Sequence changes in a nanobody facing an AlpA family regulatory protein

The surface covered by the binder is a compact patch of the target, formed by a short loop together with the helices on either side of it. The loop is rich in small, polar and proline residues, and the helical part offers polar side chains interspersed with alanine and leucine. The target is an AlpA family phage regulatory protein from Burkholderiales, and the sequence shown may be one domain of it. The binder is a nanobody, a single antibody domain that reaches its target through three loops, CDR1 to CDR3. All structures and outcomes described here are computed; none is a laboratory measurement.

Target sequence: MLDLKDALLRIDVVKQATGLSRATIYRRMKTNDFPAPCRLSARCSRWPAESIRNWIQAQRSLAESV

Starting nanobody sequence: QVKLEESGGGSVQTGGSLRLTCAASGRTIEYFNVGWFRQAPGKEREFVSGIRWDGRRYGYADSVKGRFTISRDNAKNTVDLQMNSLKPEDTAIYYCAATVGGYEPSRPEDFKYWGQGTQVTVSS

Computed backbone of the complex, before any changes:
Amino acid sequence: MLDLKDALLRIDVVKQATGLSRATIYRRMKTNDFPAPCRLSARCSRWPAESIRNWIQAQRSLAESV
Amino acid sequence: QVKLEESGGGSVQTGGSLRLTCAASGRTIEYFNVGWFRQAPGKEREFVSGIRWDGRRYGYADSVKGRFTISRDNAKNTVDLQMNSLKPEDTAIYYCAATVGGYEPSRPEDFKYWGQGTQVTVSS
Repeated sequence: MLDLKDALLRIDVVKQATGLSRATIYRRMKTNDFPAPCRLSARCSRWPAESIRNWIQAQRSLAESV
Repeated sequence: QVKLEESGGGSVQTGGSLRLTCAASGRTIEYFNVGWFRQAPGKEREFVSGIRWDGRRYGYADSVKGRFTISRDNAKNTVDLQMNSLKPEDTAIYYCAATVGGYEPSRPEDFKYWGQGTQVTVSS
């Protein structure tokens, strides 16, 4: 059984979870404002689930800063 | 947005120790990857060590491996760099930096937020 912290998400799941377009995700990656994916092959990239969750929490923290 | 302030710098003799603290304000650092950099006179800014949001330490430069330890305290909203067995070549301005992106960010362009730096001087 895979450890849930090691679950790897396809781009479509990442888009759904974050609400960002593919273009925005890759633009943010270029400026290091989004988690880096793991590459399973030349054409196959996945994002660790906990990295995406942490990024979402960071965004929520920004919206709630005092 | 997040403000970073380094403290704990100063002058010590070779073999001495210093503990640098990067204090964050404006918002919590707990979701950020944090790195320490240093810049010696006439040299480019060099990555020293990093610590991920999940607490995993990474990327110790060979020149400091075994002597420096990075740690974080999310309750105090700080990241520390313990520097032991200091050598004259460790003399530099030390900067902390933070970012939410990447996996193990280690280049200056990987980091969005920067402190103003603290001077460390190691005399022979």

Residues are numbered sequentially along each chain as shown. In the starting model, CDR1 and CDR2 of the nanobody lie on the target's helices. Binder Tyr31 rests among the target's Asn54, Gln57, Ala58 and Ser61, and its backbone hydrogen-bonds to Asn54. Binder Arg27 lies against Leu62 and Ser65, and binder Trp53 covers Glu50, Ser51 and Asn54. CDR3 handles the target's loop: the backbones of Gly101, Gly102 and Asp110 form hydrogen bonds around Asn32 and Phe34, while Val100 sits on Ala58. Each variant below is compared with the parent sequence, meaning the best design up to that point.

(1) R27K replaces one positively charged CDR1 side chain with another. In the parent sequence, binder Arg27 rests on the target's Leu62 and Ser65. The variant scores above the parent sequence and takes its place. Lys27 now hydrogen-bonds through its side chain to the backbone of target Ser61 and Glu64, and lies against Ser61 and Leu62. A backbone hydrogen bond between binder Gly101 and target Asn32 disappears. The likely gain is that lysine keeps the positive charge while finding polar partners that arginine lacked.

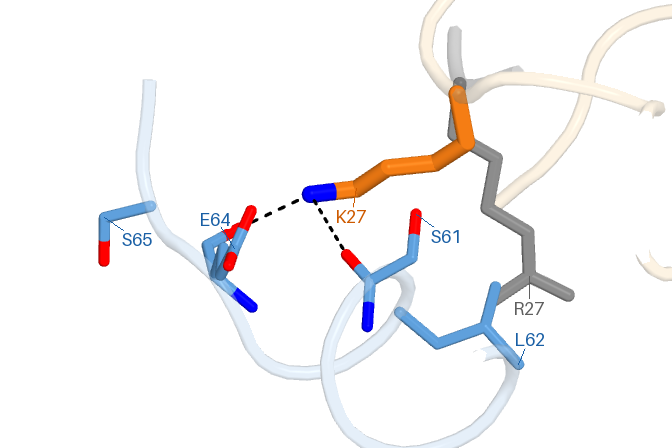
Close-up of R27K with target residues Ser61, Leu62, Glu64 and Ser65; the old side chain is gray, the new one orange and the target's residues blue. The close-ups each come from a single predicted structure, whose polar contacts are dashed; some don't hold up in repeat predictions, and the text doesn't count them.

(2) Y103D exchanges a large aromatic residue of CDR3 for a small, negatively charged one. Tyr103 of the binder only grazes the target's Ala36. The predicted effect is neutral: the variant is about as likely to bind as the parent sequence, which stays in place. Asp103 has the same slight contact with Ala36. With so little contact at this position, there is probably not much for the change to gain or lose.

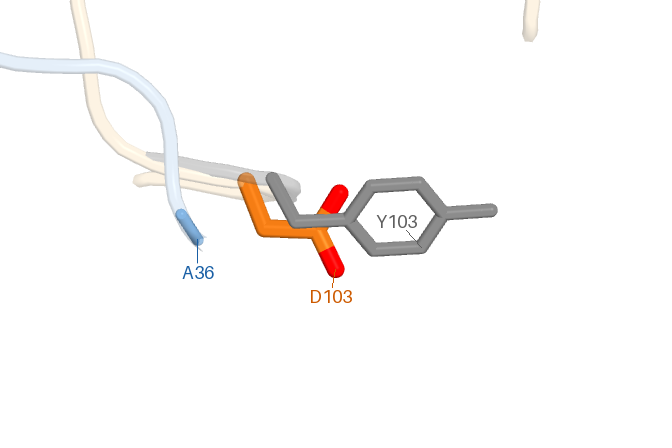
Close-up of Y103D with target residue Ala36.

(3) G102P puts a rigid residue into the part of CDR3 that lines the target's loop. Gly102 of the binder shares a backbone-to-backbone hydrogen bond with target Phe34. The variant scores below the parent sequence, which is kept. Pro102 rests on target Asn32, but the bond to Phe34 is gone, and binder Trp53 no longer lies against target Ser51. Proline is stiffer and bulkier than glycine, which may be why the backbone pairing is not maintained.

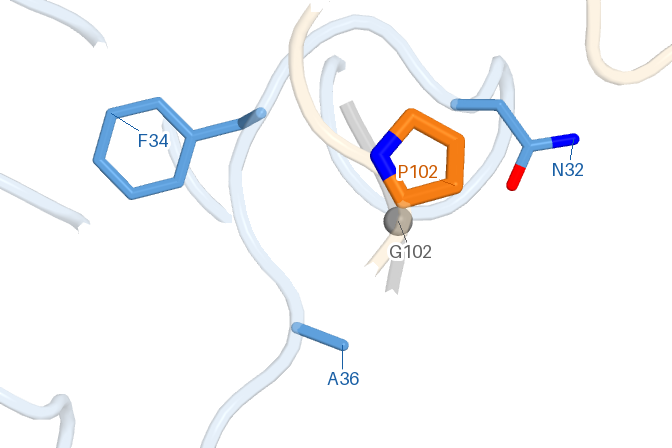
Close-up of G102P with target residues Asn32, Phe34 and Ala36.

(4) G102K places a long, positively charged side chain at the same position, where binder Gly102 pairs with the backbone of target Phe34. By the model, this variant is far less likely to bind, and the parent sequence is unchanged. No placement of the variant on the target is reliable enough to read new contacts from. A plausible reason is size: glycine has no side chain, and lysine needs room that the close approach to the loop may not leave.

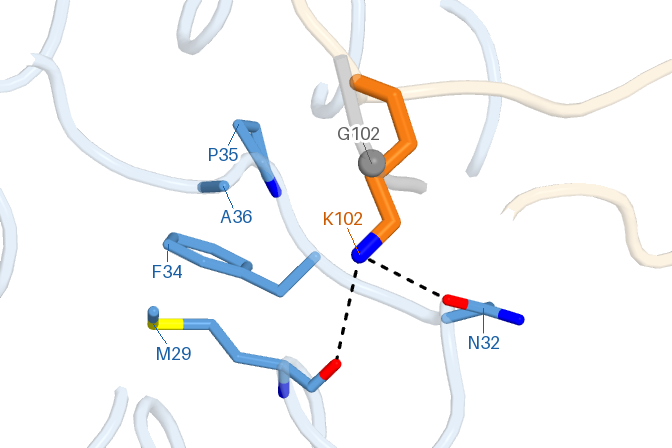
Close-up of G102K with target residues Met29, Asn32, Phe34, Pro35 and Ala36.

(5) G101D alters the neighboring glycine, adding a negatively charged side chain. Binder Gly101 lightly touches the target's Asn32, Asp33, Phe34 and Pro35. The change is expected to reduce affinity strongly, so the parent sequence carries on. The model again gives no dependable arrangement of the two proteins. Asp101 would bring its charge close to target Asp33, and repulsion between like charges may contribute, as may the added bulk.

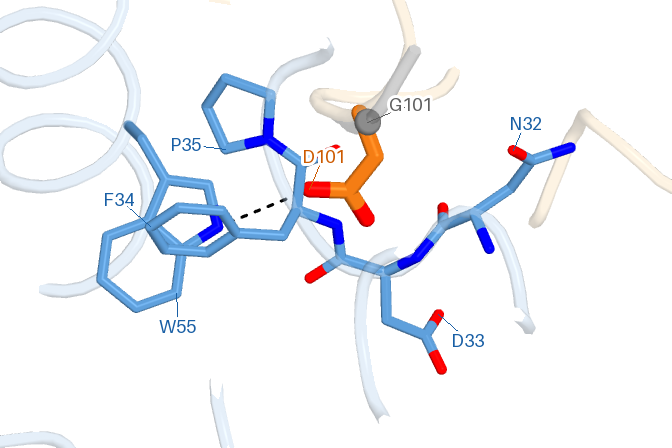
Close-up of G101D with target residues Asn32, Asp33, Phe34, Pro35 and Trp55.

(6) T99Y/D110N changes both ends of the CDR3 stretch near the target's Asn32. Binder Thr99 just brushes Asn32, while the backbone of binder Asp110 hydrogen-bonds to it. The pair is expected to enhance affinity, and both changes enter the parent sequence. Tyr99 now lies on Asn32, whereas Asn110 touches it only lightly. Elsewhere, the backbone bond from binder Gly101 to Asn32 returns, Val100 moves from target Ala58 to Asp33, and Lys27 shifts from Ser61 and Leu62 to Val66. The larger aromatic surface of tyrosine may help, but the two changes are not separated here.

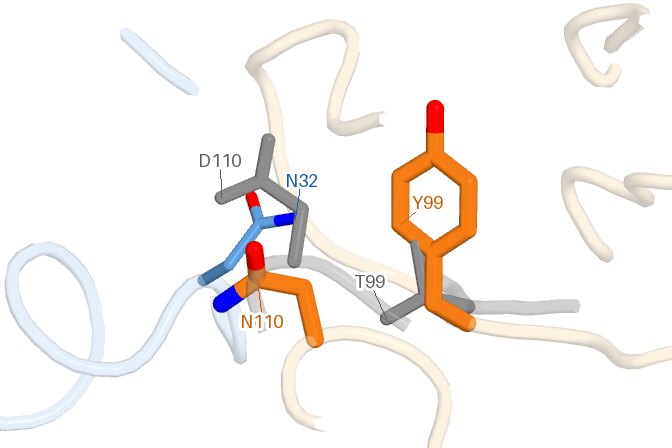
Close-up of T99Y/D110N with target residue Asn32.

(7) E30R/Y31L/G101F combines two CDR1 changes with one in CDR3. In the parent sequence, binder Glu30 barely reaches target Asn54. Tyr31 lies on Asn54, Gln57 and Ala58 and bonds to Asn54 through its backbone, and Gly101 shares a backbone bond with Asn32. The variant scores far below the parent sequence, which is retained. Its position on the target cannot be predicted with confidence. Phenylalanine's bulk in place of a glycine facing the loop is one possible cause, but the loss cannot be assigned to any single change.

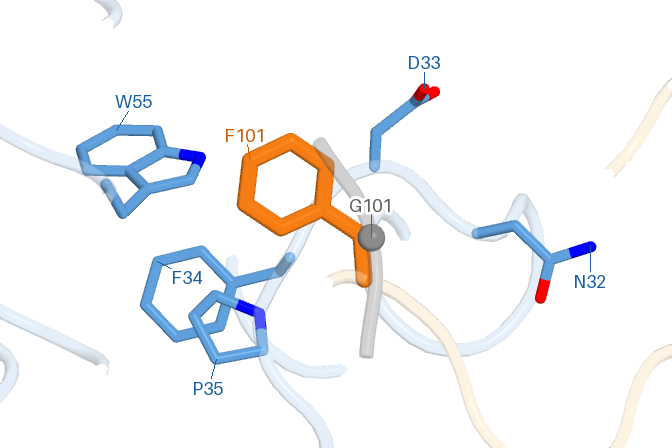
Close-up of G101F with target residues Asn32, Asp33, Phe34, Pro35 and Trp55.

(8) F111Y adds a hydroxyl group to an aromatic ring near the end of CDR3. Binder Phe111 makes no lasting contact with the target. Even so, the predicted effect is strongly negative, and the parent sequence remains as it was. The model finds no trustworthy placement for the variant. The contacts do not explain so large a drop from so small a change at a residue that does not face the target.

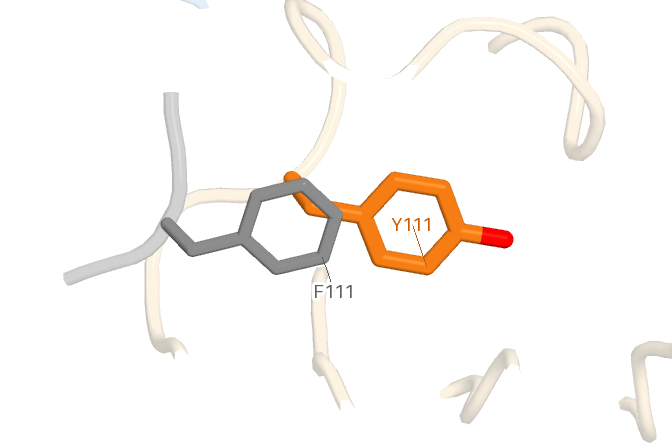
Close-up of F111Y, with no target residue close enough to be drawn.

(9) Y103D/S106R returns to position 103 and adds a positive charge further along CDR3. In the current parent sequence, binder Tyr103 lies on target Asn32 and hydrogen-bonds to it through its backbone; Ser106 has no steady contact with the target. The variant scores level with the parent sequence, which is not replaced. Asp103 keeps both the backbone bond and the contact with Asn32, and Arg106 still meets nothing on the target. Unaltered contacts at both positions fit the unaltered prediction.

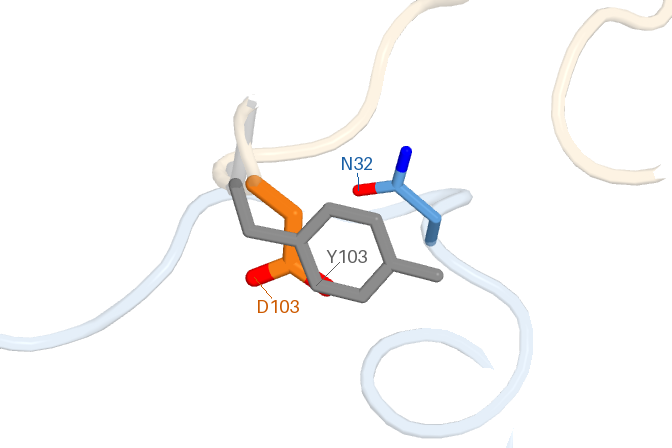
Close-up of Y103D with target residue Asn32.

(10) Y31K/G101S/Y113R touches three places at once. Binder Tyr31 covers target Asn54, Gln57 and Ala58 and bonds to Asn54 through its backbone, Gly101 has its backbone bond to Asn32, and Tyr113 lies on Leu62. By the model, the variant is much less likely to bind, and the parent sequence holds. No new contacts can be described, because the predicted complex is too uncertain. Replacing two aromatic side chains with charged ones probably suits Ala58 and Leu62 poorly, though the share of each change is unknown.

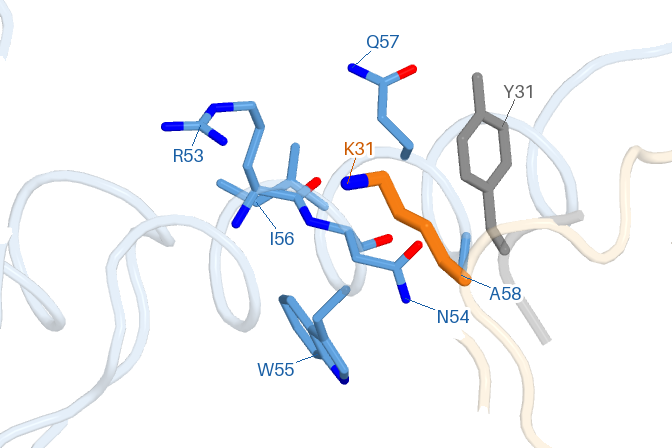
Close-up of Y31K, laid onto the earlier design's pose, with target residues Arg53, Asn54, Trp55, Ile56, Gln57 and Ala58.

(11) Y103D/F111Y/Y113W changes three aromatic residues of CDR3. Binder Tyr103 lies on target Asn32 and bonds to it through its backbone, Phe111 has no steady contact, and Tyr113 rests on Leu62. The variant scores above the parent sequence, and all three changes are carried forward. Asp103 keeps the backbone bond to Asn32, Tyr111 still has no steady partner, and Trp113 stays on Leu62. Binder Gly102 gains a backbone bond with Asn32, Lys27 returns to Ser61 and Val100 to Ala58, while Lys27 leaves Val66, Val100 leaves Asp33 and Tyr99 draws back from Asn32. Tryptophan's larger nonpolar surface may suit Leu62, but no change is isolated, and why Tyr111 is accepted in this company is not clear from the contacts.

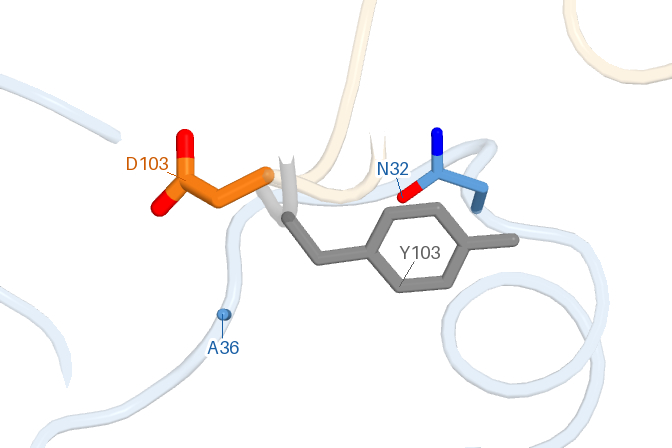
Close-up of Y103D with target residues Asn32 and Ala36.

(12) G101S/G102T gives side chains to both loop-facing glycines. Binder Gly101 skims the target's Asn32, Asp33, Phe34, Pro35 and Trp55, and Gly102 shares backbone bonds with Asn32 and Phe34. The change is expected to reduce affinity greatly, so the parent sequence is left alone. Ser101 does gain contacts, bonding to Asn32 and to the backbone of Phe34, but Thr102 has no steady contact. Binder Glu104 loses its backbone bond to Asn32, and Trp53 leaves Ser51, while Tyr31 reaches Ser61, Phe32 reaches Ala58 and Val100 reaches Trp55. The added side chains may disturb the glycines' close backbone pairing, at a cost that the new bonds do not repay.

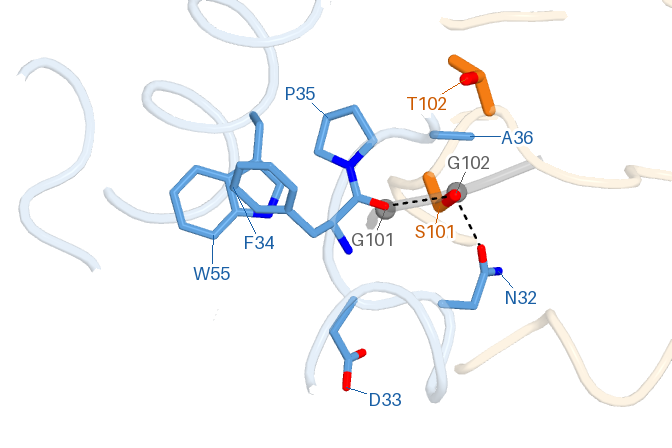
Close-up of G101S/G102T with target residues Asn32, Asp33, Phe34, Pro35, Ala36 and Trp55.

(13) Y31I/F32Y/W53Y reworks the aromatic residues that face the target's helices. Binder Tyr31 sits on Asn54, Gln57 and Ala58 with a backbone bond to Asn54, Phe32 rests on Leu62, and Trp53 covers Glu50, Ser51 and Asn54. The variant falls far below the parent sequence, which persists. The model cannot settle how it would dock. Less aromatic surface at positions 31 and 53 is a reasonable suspect, although the three changes cannot be told apart.

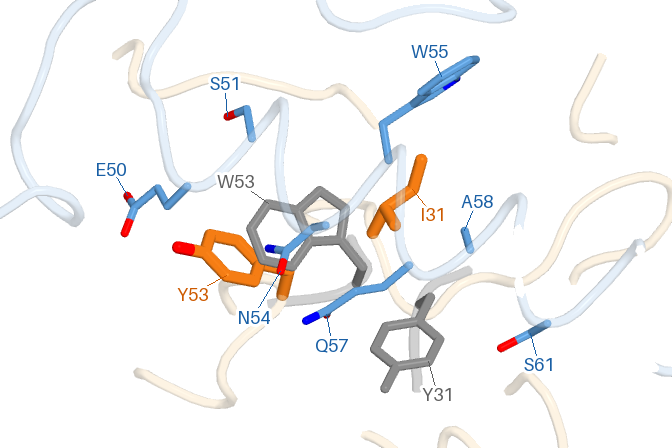
Close-up of Y31I/W53Y with target residues Glu50, Ser51, Asn54, Trp55, Gln57, Ala58 and Ser61.

(14) Y31H/G102S pairs a smaller aromatic ring in CDR1 with a small polar side chain in CDR3. Binder Tyr31 has the same contacts with Asn54, Gln57 and Ala58 as before, and Gly102 its backbone bonds with Asn32 and Phe34. The predicted effect is strongly negative, and the parent sequence stands. His31 keeps all of Tyr31's contacts and adds a side-chain bond to Asn54. Ser102 bonds to Asn32 through both backbone and side chain, but the link to Phe34 is lost. Lys27 also leaves Ser61, Glu104 loses its bond to Asn32, and Val100 gains Trp55. The broken backbone pairing at position 102 may matter, but the contacts alone do not account for the size of the fall.

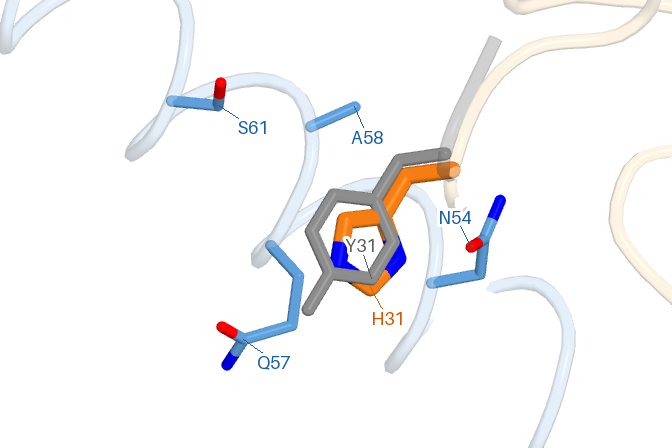
Close-up of Y31H with target residues Asn54, Gln57, Ala58 and Ser61.

(15) Y31H/E104S/N110D brings histidine back with two CDR3 changes. Binder Tyr31 lies on Asn54, Gln57 and Ala58, the backbone of Glu104 bonds to Asn32, and Asn110 rests on Asn32. This variant, too, is far less likely to bind, by the model, and the parent sequence is kept. His31 again retains the old contacts and adds a bond to Asn54, but Ser104 loses its steady contact and Asp110 barely meets Asn32. Lys27 leaves Ser61, Val100 leaves Ala58, and the backbone bond to Asn32 passes from Gly102 to Gly101; Phe32 gains Ala58 and Tyr99 gains Asn32. Weaker contact with Asn32 at positions 104 and 110 may play a part, with no way to say which change costs most.

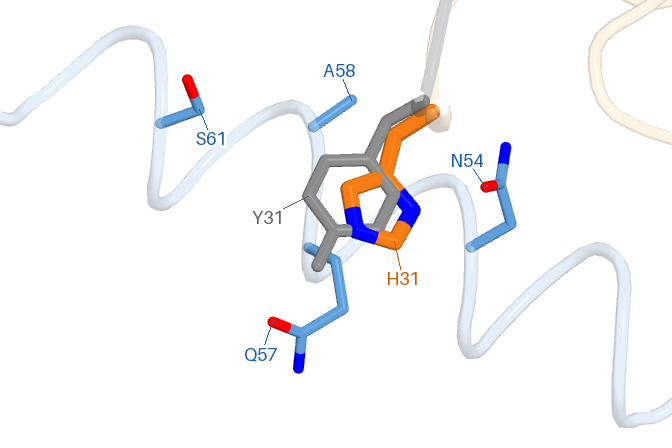
Close-up of Y31H with target residues Asn54, Gln57, Ala58 and Ser61.

(16) Y99T/W113Y makes two CDR3 side chains smaller. Binder Tyr99 only skims target Asn32, and Trp113 lies on Leu62. The variant scores below the parent sequence, which is not altered. Thr99 gains a side-chain bond to the backbone of Asn32, but Tyr113 hardly reaches Leu62. Trp53 leaves Ser51, Val100 trades Ala58 for Asp33 and Trp55, and the backbone bond to Asn32 moves from Gly102 to Gly101. Reduced nonpolar contact with Leu62 may explain part of the loss.

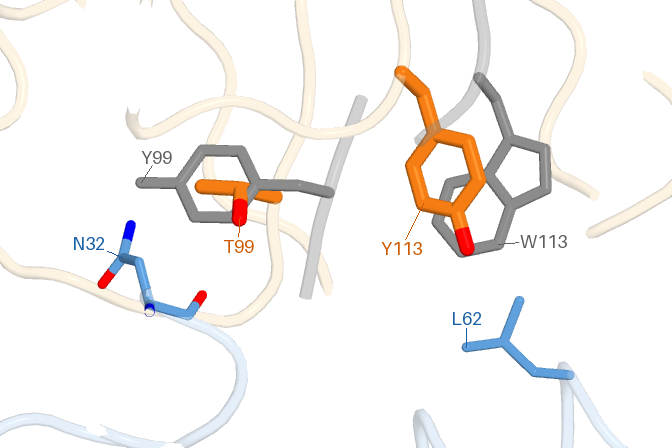
Close-up of Y99T/W113Y with target residues Asn32 and Leu62.

(17) Y31L/F32V replaces two neighboring aromatic residues of CDR1 with aliphatic ones. Binder Tyr31 lies on Asn54, Gln57 and Ala58 and bonds to Asn54 through its backbone, while Phe32 sits on Leu62. A large drop in affinity is expected, and the parent sequence continues. The prediction offers no firm pose for the variant. Both replacements are nonpolar but smaller and without a ring, so lost aromatic surface is a likely factor.

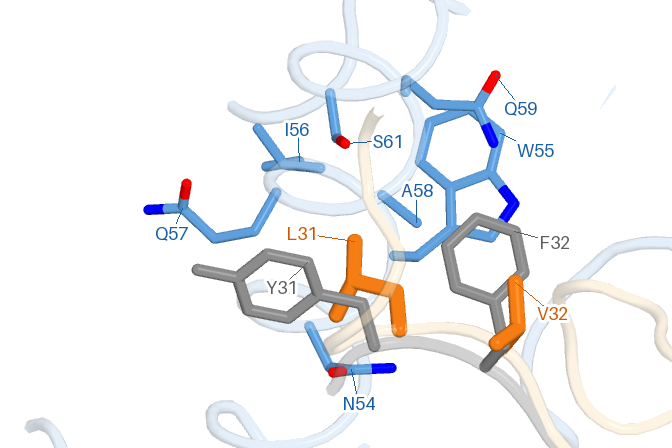
Close-up of Y31L/F32V, laid onto the earlier design's pose, with target residues Asn54, Trp55, Ile56, Gln57, Ala58, Gln59 and Ser61.

(18) K27E/E30K swaps the charges of two CDR1 residues. Binder Lys27 lies on target Ser61 and bonds through its side chain to the backbone of Ser61 and Glu64; Glu30 barely touches Asn54. The variant scores far below the parent sequence, which is again retained. How it would sit on the target is left unresolved. A negative charge at position 27 would lie near target Glu64, where repulsion is likely, though the part played by E30K is unknown.

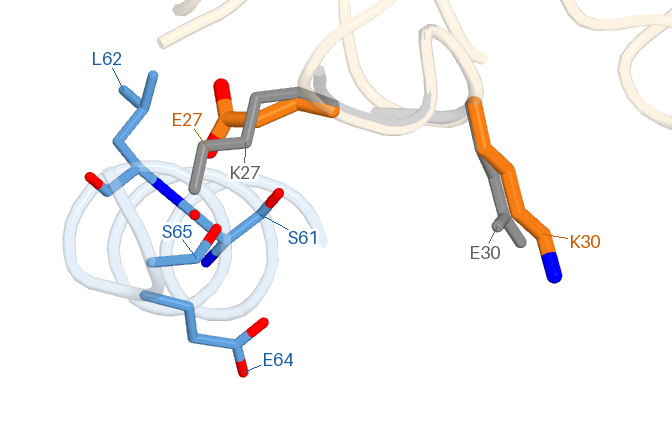
Close-up of K27E/E30K, laid onto the earlier design's pose, with target residues Ser61, Leu62, Glu64 and Ser65.

The best design overall is the parent sequence formed by Y103D/F111Y/Y113W on top of R27K and T99Y/D110N. It scores far above the starting nanobody, and its interface is modelled with confidence.

Final nanobody sequence: QVKLEESGGGSVQTGGSLRLTCAASGKTIEYFNVGWFRQAPGKEREFVSGIRWDGRRYGYADSVKGRFTISRDNAKNTVDLQMNSLKPEDTAIYYCAAYVGGDEPSRPENYKWWGQGTQVTVSS

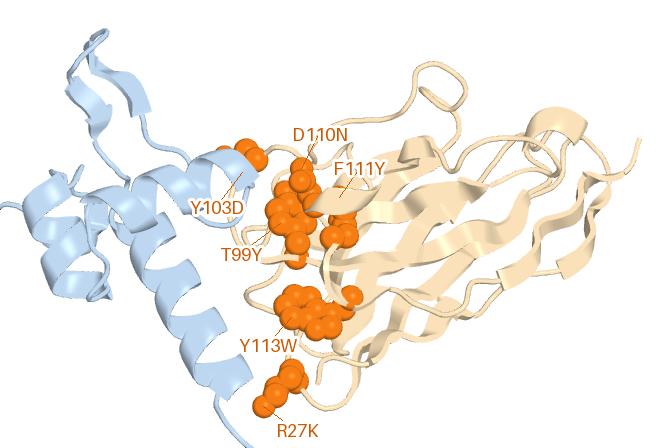
The whole final complex, with the target pale blue, the binder pale orange and the side chains that differ from the start shown as orange spheres.

What this target wants from a binder

On the helical side, the predictions favor a positively charged residue at binder position 27, with lysine ahead of arginine, close to the target's Ser61 and Glu64. A negative charge there is best avoided, although glutamate was tried only alongside E30K. Tyrosine is favored at position 31, against Asn54, Gln57 and Ala58. Leucine, isoleucine, lysine and histidine all appear in variants that score far lower, but always with other changes; histidine even keeps the contacts, so contact alone is a poor guide here. Phe32 on Leu62 and Trp53 on Glu50, Ser51 and Asn54 also look worth keeping, with the same caution about combined changes.

Facing the target's loop, the predictions favor glycine at positions 101 and 102, where the backbone works closely with Asn32 and Phe34. Aspartate at 101 and lysine or proline at 102 are each unfavorable on their own, and the other replacements, tried in combination, also fare badly. Tyrosine at 99 with asparagine at 110 is favored as a pair. Position 103 tolerates either tyrosine or aspartate, since its backbone can bond to Asn32 with both. Glu104 makes a similar backbone bond and is best left in place, though its one replacement came with other changes.

At position 113, a large aromatic residue suits Leu62, and tryptophan is the leading choice, though it was never tested alone. Position 111 calls for care: tyrosine is strongly unfavorable by itself in one parent sequence, yet is part of the best design. Its effect seems to depend on its neighbors, so it should be judged together with them.